Designing an antibody against a bacterial LuxR-type protein

The target is a bacterial protein with a LuxR-type helix-turn-helix domain, and the sequence may cover only that domain.

Target sequence: MKRKRSKRKVVREDRPKLLSRRESQVVELMGKGLSRAEISDRLGVSRKCVSVFIERARAKFHLKTALQLRHLAFRLEENRKMFLQ

The starting binder is an antibody Fv with a heavy chain (HC) and a light chain (LC): VH: EVQLQESGPSLVKPSQTLSLTCSVTGDSVAKVLWSWIRKFPGNKLEYMGYINSKGSTNYHPSLKSRISITRDTSKNQHYLQLSSVTTEDTATYYCANRGGLYWGEGTLVTVSA VL: DIVLTQSPATLSVTPGDSVSLSCRASQSIVLFLHWYQQKSHESPRLLIKYASERLSGIPSRFSGSGSGTDFTLSINSVETEDFGMYFCQQVDSPPLTFGGGTKLEIK

Here is the predicted structure of the unmutated complex.
């Protein structure tokens, strides 16, 4: 039958990456200085979707404002420039 | 393909200056940040410092009076100098690009009378 | 200086086991943490950058998670080639610092 018994507590709730693919794309573009509208155009999603991704990323980093998220995005971009991406 | 090769003496006497060269192929000394890291006996790693693409350096505070990281962009090389060494400076020394993306093979330097 | 505390110091496992290695920072470093593997007589090898981004060529059984002060490197189904030292490094602010390492060894 179904032999899923294996182990005992097979961990089900895998820990996802901190940010989703879309959230990561938005944060990267924020770090490159793109506006919400420019991000919308570049990713081919509505500005409402961009705002949702920004809010989700902000919450995952426990930040109070979108401006704080943009500051973090700039820090991340500058740090990445120290490594081959 | 990036290749990093450390070279220099494997034995240095106390009070002397330790001088190491990192020779680079596959990346540009002028365009990226270069780092020196050392590993002490007992598996402790210390980030010694770096020189960035503009030639500006940043050194670990405990080494600041004794360390110099320089470069020669025409030879595509970076250099570490550590003055007034003691036996506590015995370690394996690594150069690395971009703060740690690729590391050289490392060279063991023993400080002993 | 930001202190990184890795635990356990040694982790003895049988190939096929799944494991988690901990790195805790003395202050928030958000996501600015890297994980390295160093096998005997080899140079360190960057596995994970920015807490969760696996480098190209690193097997998918390696994953990183966490943010802030608590970070985890997970190895799903350890293989014999995975035994060695694992170090975390914070890259948030100078001086850049490493954790004391976790030795992953065969039981």
């Amino acid at each position: 039958m179904k032999r899923k018994r294996s182990k005992r507590k097979v961990v089900r709730e895998d820990r996802p990456k901190l940010l989703s693919r879309r959230e990561s794309q938005v944060v990267e573009l924020m770090g490159k200085g793109l506006s919400r509208a420019e991000i919308s155009d570049r990713l081919g999603v509505s500005r409402k979707c961009v705002s949702v991704f920004i809010e989700r990323a902000r919450a995952k980093f426990h930040l109070k404002t979108a401006l704080q998220l943009r500051h973090l995005a700039f820090r991340l971009e500058e740090n990445r420039k120290m490594f081959l991406q | 393909e990036v290749q990093l090769q450390e070279s220099g003496p494997s034995l240095v006497k106390p009070s002397q200056t330790l001088s190491l060269t990192c020779s680079v192929t596959g990346d540009s000394v002028a365009k990226v940040l270069w780092s020196w890291i050392r590993k002490f006996p007992g598996n402790k790693l210390e980030y010694m410092g770096y020189i960035n693409s503009k030639g500006s350096t940043n050194y670990h505070p405990s080494l600041k009076s004794r360390i110099s990281i320089t470069r020669d962009t025409s030879k595509n090389q970076h250099y570490l100098q550590l003055s007034s060494v003691t036996t506590e400076d015995t370690a394996t020394y690594y150069c690395a690009n971009r703060g740690g993306l690729y590391w050289g093979e490392g060279t063991l330097v023993t400080v002993s009378a | 200086d930001i202190v990184l505390t890795q635990s356990p110091a040694t982790l003895s496992v049988t190939p096929g086991d799944s494991v988690s290695l901990s790195c805790r920072a003395s202050q928030s470093i958000v996501l600015f943490l890297h994980w390295y593997q160093q096998k005997s007589h080899e140079s360190p090898r960057l596995l994970i950058k920015y807490a969760s981004e696996r480098l190209s060529g690193i097997p998918s059984r390696f994953s990183g998670s966490g943010s802030g002060t608590d970070f985890t490197l997970s190895i799903n189904s350890v293989e014999t080639e995975d035994f060695g030292m694992y170090f975390c490094q914070q890259v948030d602010s100078p001086p850049l610092t490493f954790g004391g390492g976790t030795k992953l060894e065969i039981k």

The site is a helical surface formed by target Phe61, Leu72, Arg75, Leu76, Asn79, Arg80 and Met82, together with the tail that follows. Numbering is sequential along each chain, and residues without HC or LC belong to the target. All structures and binding outcomes here come from computation, not experiment. Each variant is compared with the baseline, the best design so far.

1. What happens on changing HC arginine 98 to lysine in CDR-H3? Prediction: The replacement is predicted to weaken binding. The arginine rests against Leu84, whereas the lysine meets Met82 in a shifted pose that brings LC Leu46 and LC Lys49 onto Phe83. Positive charge alone apparently cannot preserve the original fit.

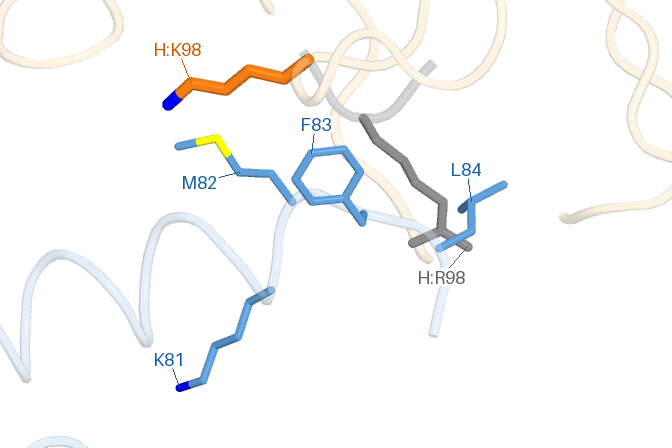
HC arginine 98 to lysine near Met82 and Leu84, with the old side chain gray, the new one orange and target residues blue. Dashes in these pictures mark polar contacts in a single prediction; some don't hold up in repeat predictions, and the text doesn't count them.

2. How does LC leucine 31 to arginine fare in CDR-L1? Prediction: Predicted affinity is far lower. The leucine lies against Phe61 and Leu76, and with arginine no reliable pose emerges. This greasy patch probably cannot accommodate a charge.

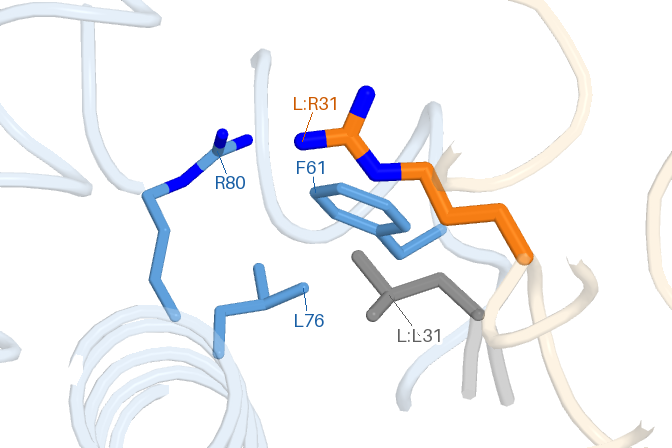
LC leucine 31 to arginine, with Phe61, Leu76 and Arg80.

3. What follows from HC glycine 99 to glutamine in CDR-H3? Prediction: The variant badly underperforms in silico. The glycine only grazes Phe83, and the variant cannot be placed with confidence. A polar amide may be a poor neighbor for that ring.

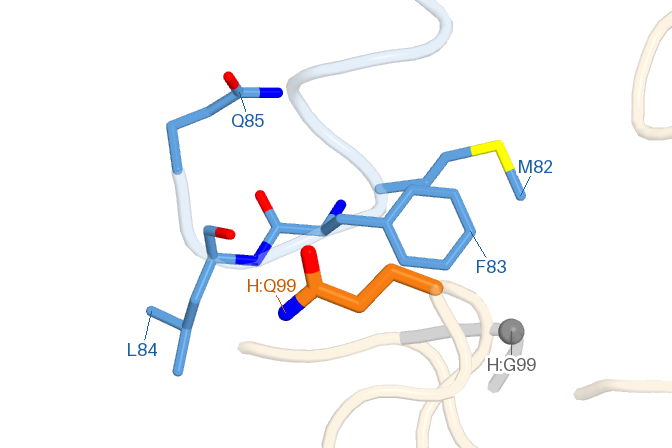
HC glycine 99 to glutamine, laid onto the earlier pose beside Phe83 and Leu84.

4. What is the effect of LC proline 94 to leucine in CDR-L3? Prediction: Predicted affinity is essentially unchanged. Neither residue makes lasting contact with the target, so the baseline stays.

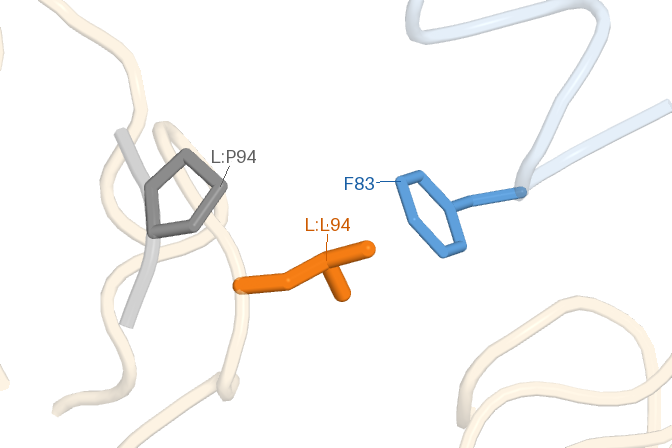
LC proline 94 to leucine, with Phe83.

5. What about LC tyrosine 50 to arginine in CDR-L2? Prediction: This is predicted to impair binding severely. The tyrosine lies across Leu76, Asn79 and Arg80, hydrogen bonding to Asn79 and the Arg80 backbone. Arginine yields no dependable pose, plausibly because it removes the ring and puts positive charge beside Arg80.

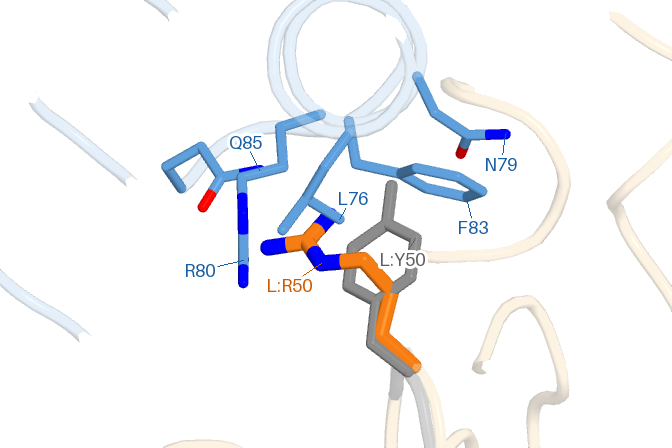
LC tyrosine 50 to arginine, laid onto the earlier pose near Leu76, Asn79 and Arg80.

6. How does HC glycine 99 to isoleucine compare? Prediction: The variant performs about the same in silico and is not kept. Where glycine merely brushes Phe83, isoleucine packs against it and forms a hydrogen bond between their backbones. The pose shifts, and HC Arg98 and LC His34 gain contacts with Leu84, without net benefit. Bulk alone therefore seems not to explain the glutamine result.

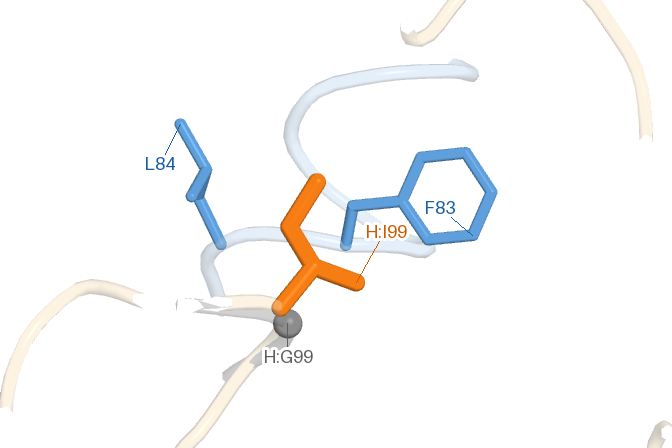
HC glycine 99 to isoleucine near Phe83 and Leu84, with the old binder laid onto the new pose.

7. What comes of LC valine 91 to threonine in CDR-L3? Prediction: The replacement is predicted to strengthen binding and enters the baseline. Threonine keeps valine's backbone hydrogen bond to Asn79, adds a side-chain bond to it and packs against Phe83. A hydroxyl on a similarly shaped residue likely suits this partly polar spot. Elsewhere, HC Tyr50 reaches Met82, LC His34 meets Leu84, and HC Arg98 trades packing on Leu84 for a backbone hydrogen bond.

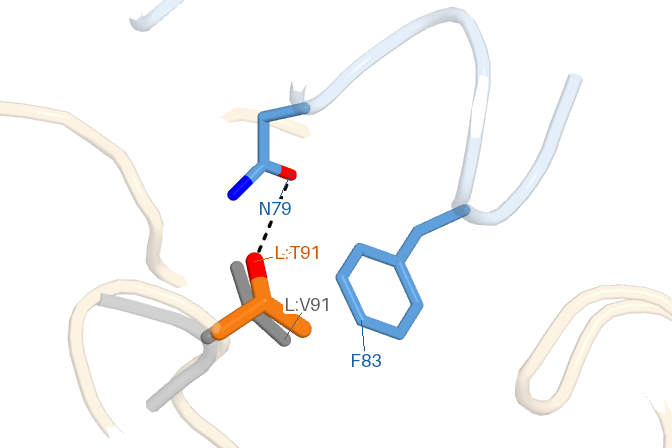
LC valine 91 to threonine, with Asn79 and Phe83.

8. What does LC aspartate 92 to serine do in CDR-L3? Prediction: Predicted affinity is lower. Aspartate makes a salt bridge and a backbone hydrogen bond with Arg75. Serine still hydrogen bonds to Arg75, but a neutral hydroxyl seems a poor substitute for the charge pairing.

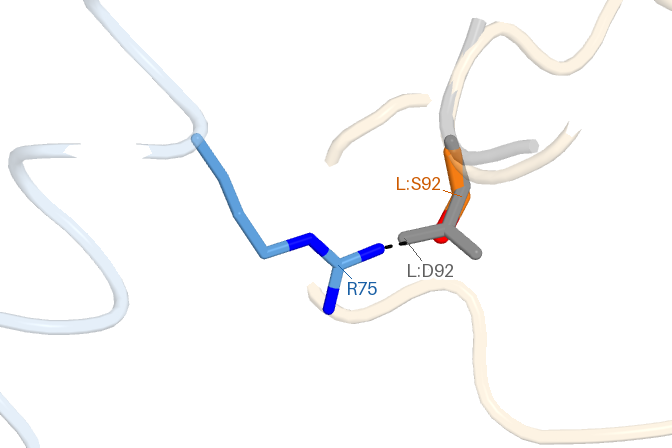
LC aspartate 92 to serine beside Arg75, with the old binder laid onto the new pose.

9. How do HC glycine 100 to arginine and HC leucine 101 to phenylalanine fare together in CDR-H3? Prediction: The pair underperforms in silico. The original residues skim the target's tail; the arginine does little more, and the phenylalanine loses steady contact. HC Arg98 gains Gln85, but it, LC Leu46 and LC Lys49 lose interactions with Leu84. That loosened grip may explain the decline, though neither replacement can be singled out.

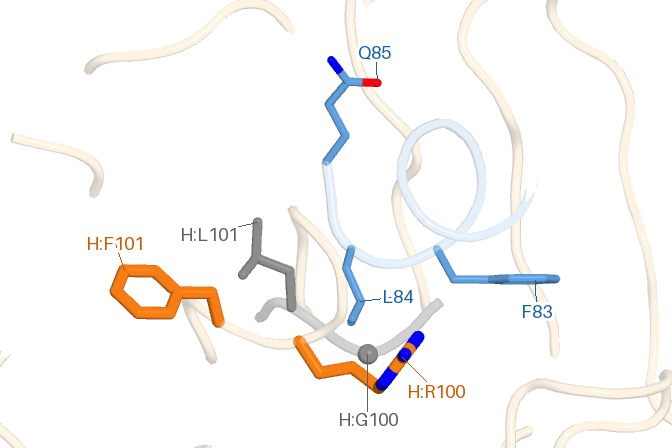
HC glycine 100 to arginine and HC leucine 101 to phenylalanine, with Phe83, Leu84 and Gln85.

10. What results from LC valine 30 to tyrosine in CDR-L1 plus LC serine 52 to aspartate in CDR-L2? Prediction: Together they are predicted to improve binding, and both are carried forward. The tyrosine keeps valine's contact with Leu72 but loses Phe61. Unlike the unengaged serine, the aspartate packs against Lys17 and hydrogen bonds to the Leu18 backbone. Reaching this loop may help, but this variant cannot apportion the credit.

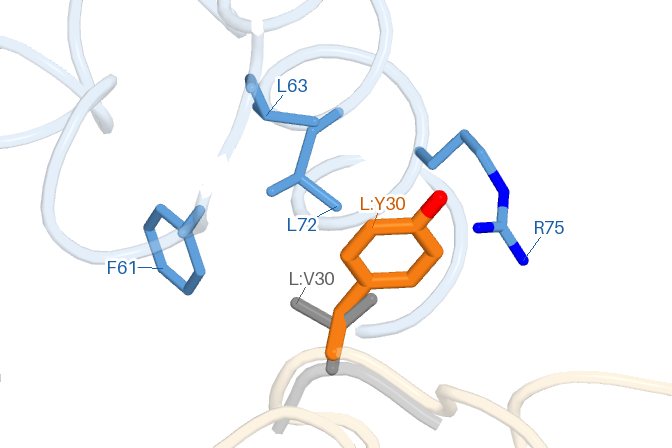
LC valine 30 to tyrosine, with Phe61, Leu63, Leu72 and Arg75.

11. What happens with HC glycine 99 to aspartate? Prediction: Binding is predicted to weaken sharply. Glycine sits at the edge of Phe83 and Leu84, while aspartate leaves no trustworthy pose. With glutamine also disfavored and isoleucine tolerated, these hydrophobic surroundings appear to reject polar side chains.

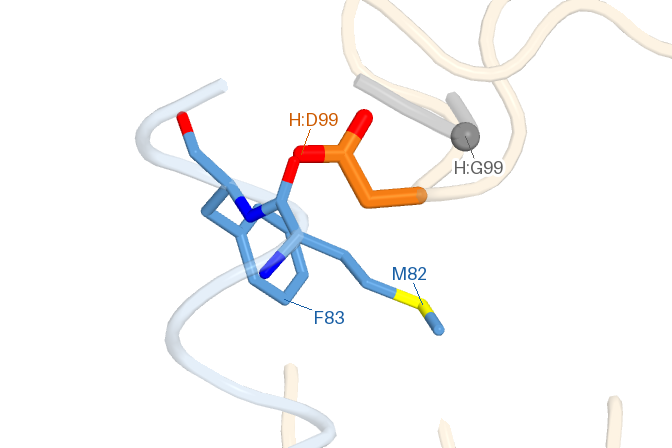
HC glycine 99 to aspartate, with Met82 and Phe83.

12. Where does LC alanine 51 to leucine in CDR-L2 lead? Prediction: The variant outperforms the baseline in silico and replaces it. Alanine has no persistent target contact, but leucine reaches Leu18. The longer side chain probably buries more hydrophobic surface on the loop that LC Asp52 already touches.

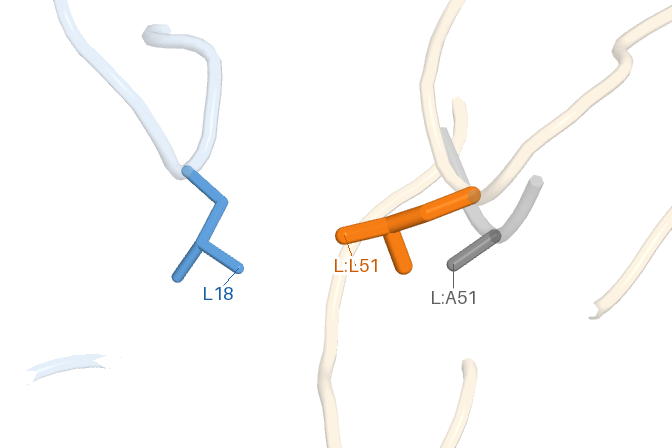
LC alanine 51 to leucine, with Leu18.

13. What is the outcome of LC arginine 54 to histidine in CDR-L2? Prediction: Predicted affinity holds about level, so the arginine stays. It hardly reaches Asp14, whereas histidine packs against and hydrogen bonds to Arg15, and LC Asp52 gains a backbone hydrogen bond to Lys17. The contacts do not explain why no gain follows.

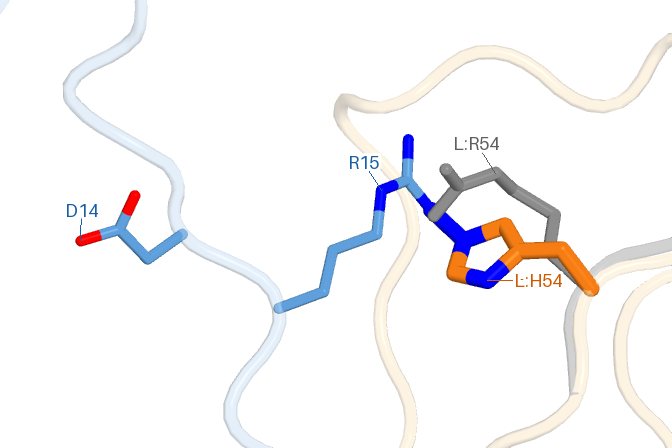
LC arginine 54 to histidine, with Asp14 and Arg15.

14. What about returning LC aspartate 52 to serine? Prediction: The reversal is predicted to impair binding greatly. Serine touches Leu18 but loses aspartate's hydrogen bond to its backbone and the packing against Lys17. This isolates LC Asp52 as important in the current baseline, perhaps also because its charge suits the nearby basic residues. The separate worth of LC Tyr30 remains unknown.

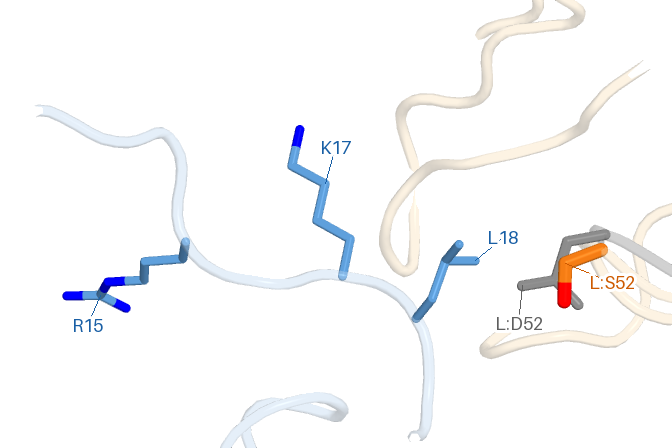
LC aspartate 52 to serine, with Arg15, Lys17 and Leu18.

15. How does HC arginine 98 to tyrosine perform? Prediction: It roughly matches the baseline in silico and is not adopted. Arginine's backbone hydrogen bond with Leu84 gives way to tyrosine packing against Met82 and Phe83. As the pose shifts, HC Leu33 moves from Phe83 to Gln85, HC Asn97 bonds to the Gln85 backbone, LC His34 moves from Leu84 to Phe83, and LC Leu46 loses Leu84. Gains and losses appear to cancel.

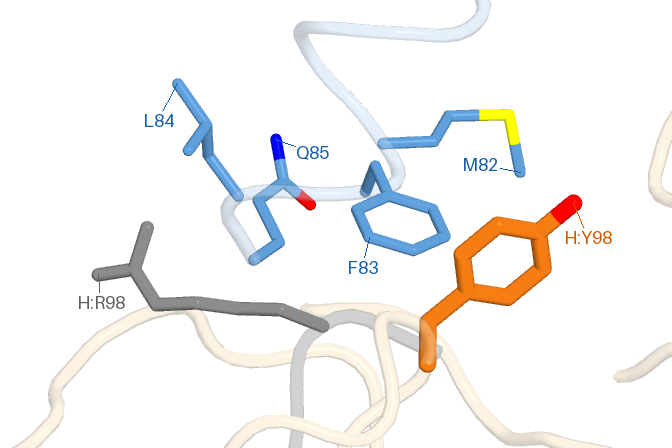
HC arginine 98 to tyrosine, with Met82, Phe83, Leu84 and Gln85.

The best design is variant 12, with far higher predicted affinity than the start and a confidently modelled interface. It carries LC valine 30 to tyrosine, LC alanine 51 to leucine, LC serine 52 to aspartate and LC valine 91 to threonine.

Final sequence: VH: EVQLQESGPSLVKPSQTLSLTCSVTGDSVAKVLWSWIRKFPGNKLEYMGYINSKGSTNYHPSLKSRISITRDTSKNQHYLQLSSVTTEDTATYYCANRGGLYWGEGTLVTVSA VL: DIVLTQSPATLSVTPGDSVSLSCRASQSIYLFLHWYQQKSHESPRLLIKYLDERLSGIPSRFSGSGSGTDFTLSINSVETEDFGMYFCQQTDSPPLTFGGGTKLEIK

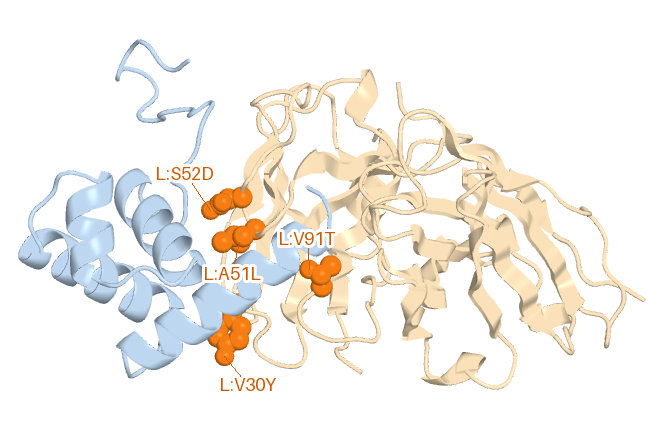
The final complex, with the target pale blue, the binder pale orange and side chains that differ from the start as orange spheres.

What does this target want from a binder? Along the helical surface, the predictions favor hydrophobic LC Leu31 against Phe61 and Leu76, with aromatic LC Tyr50 and the small hydroxyl of LC Thr91 engaging Asn79. LC Phe32 and LC Glu53, though never varied, supply helix packing and a salt bridge to Arg80. Acidic LC Asp92 is favored opposite Arg75, and the Lys17 and Leu18 loop rewards hydrophobic LC Leu51 beside acidic LC Asp52.

Near Met82, Phe83 and Leu84, the predictions favor keeping CDR-H3 as it is, although isoleucine at HC 99 or tyrosine at HC 98 is tolerated. They disfavor polar side chains at HC 99, lysine at HC 98, the combined enlargement of HC 100 and 101, arginine at LC 31 or 50, and serine in place of LC Asp52 or LC Asp92.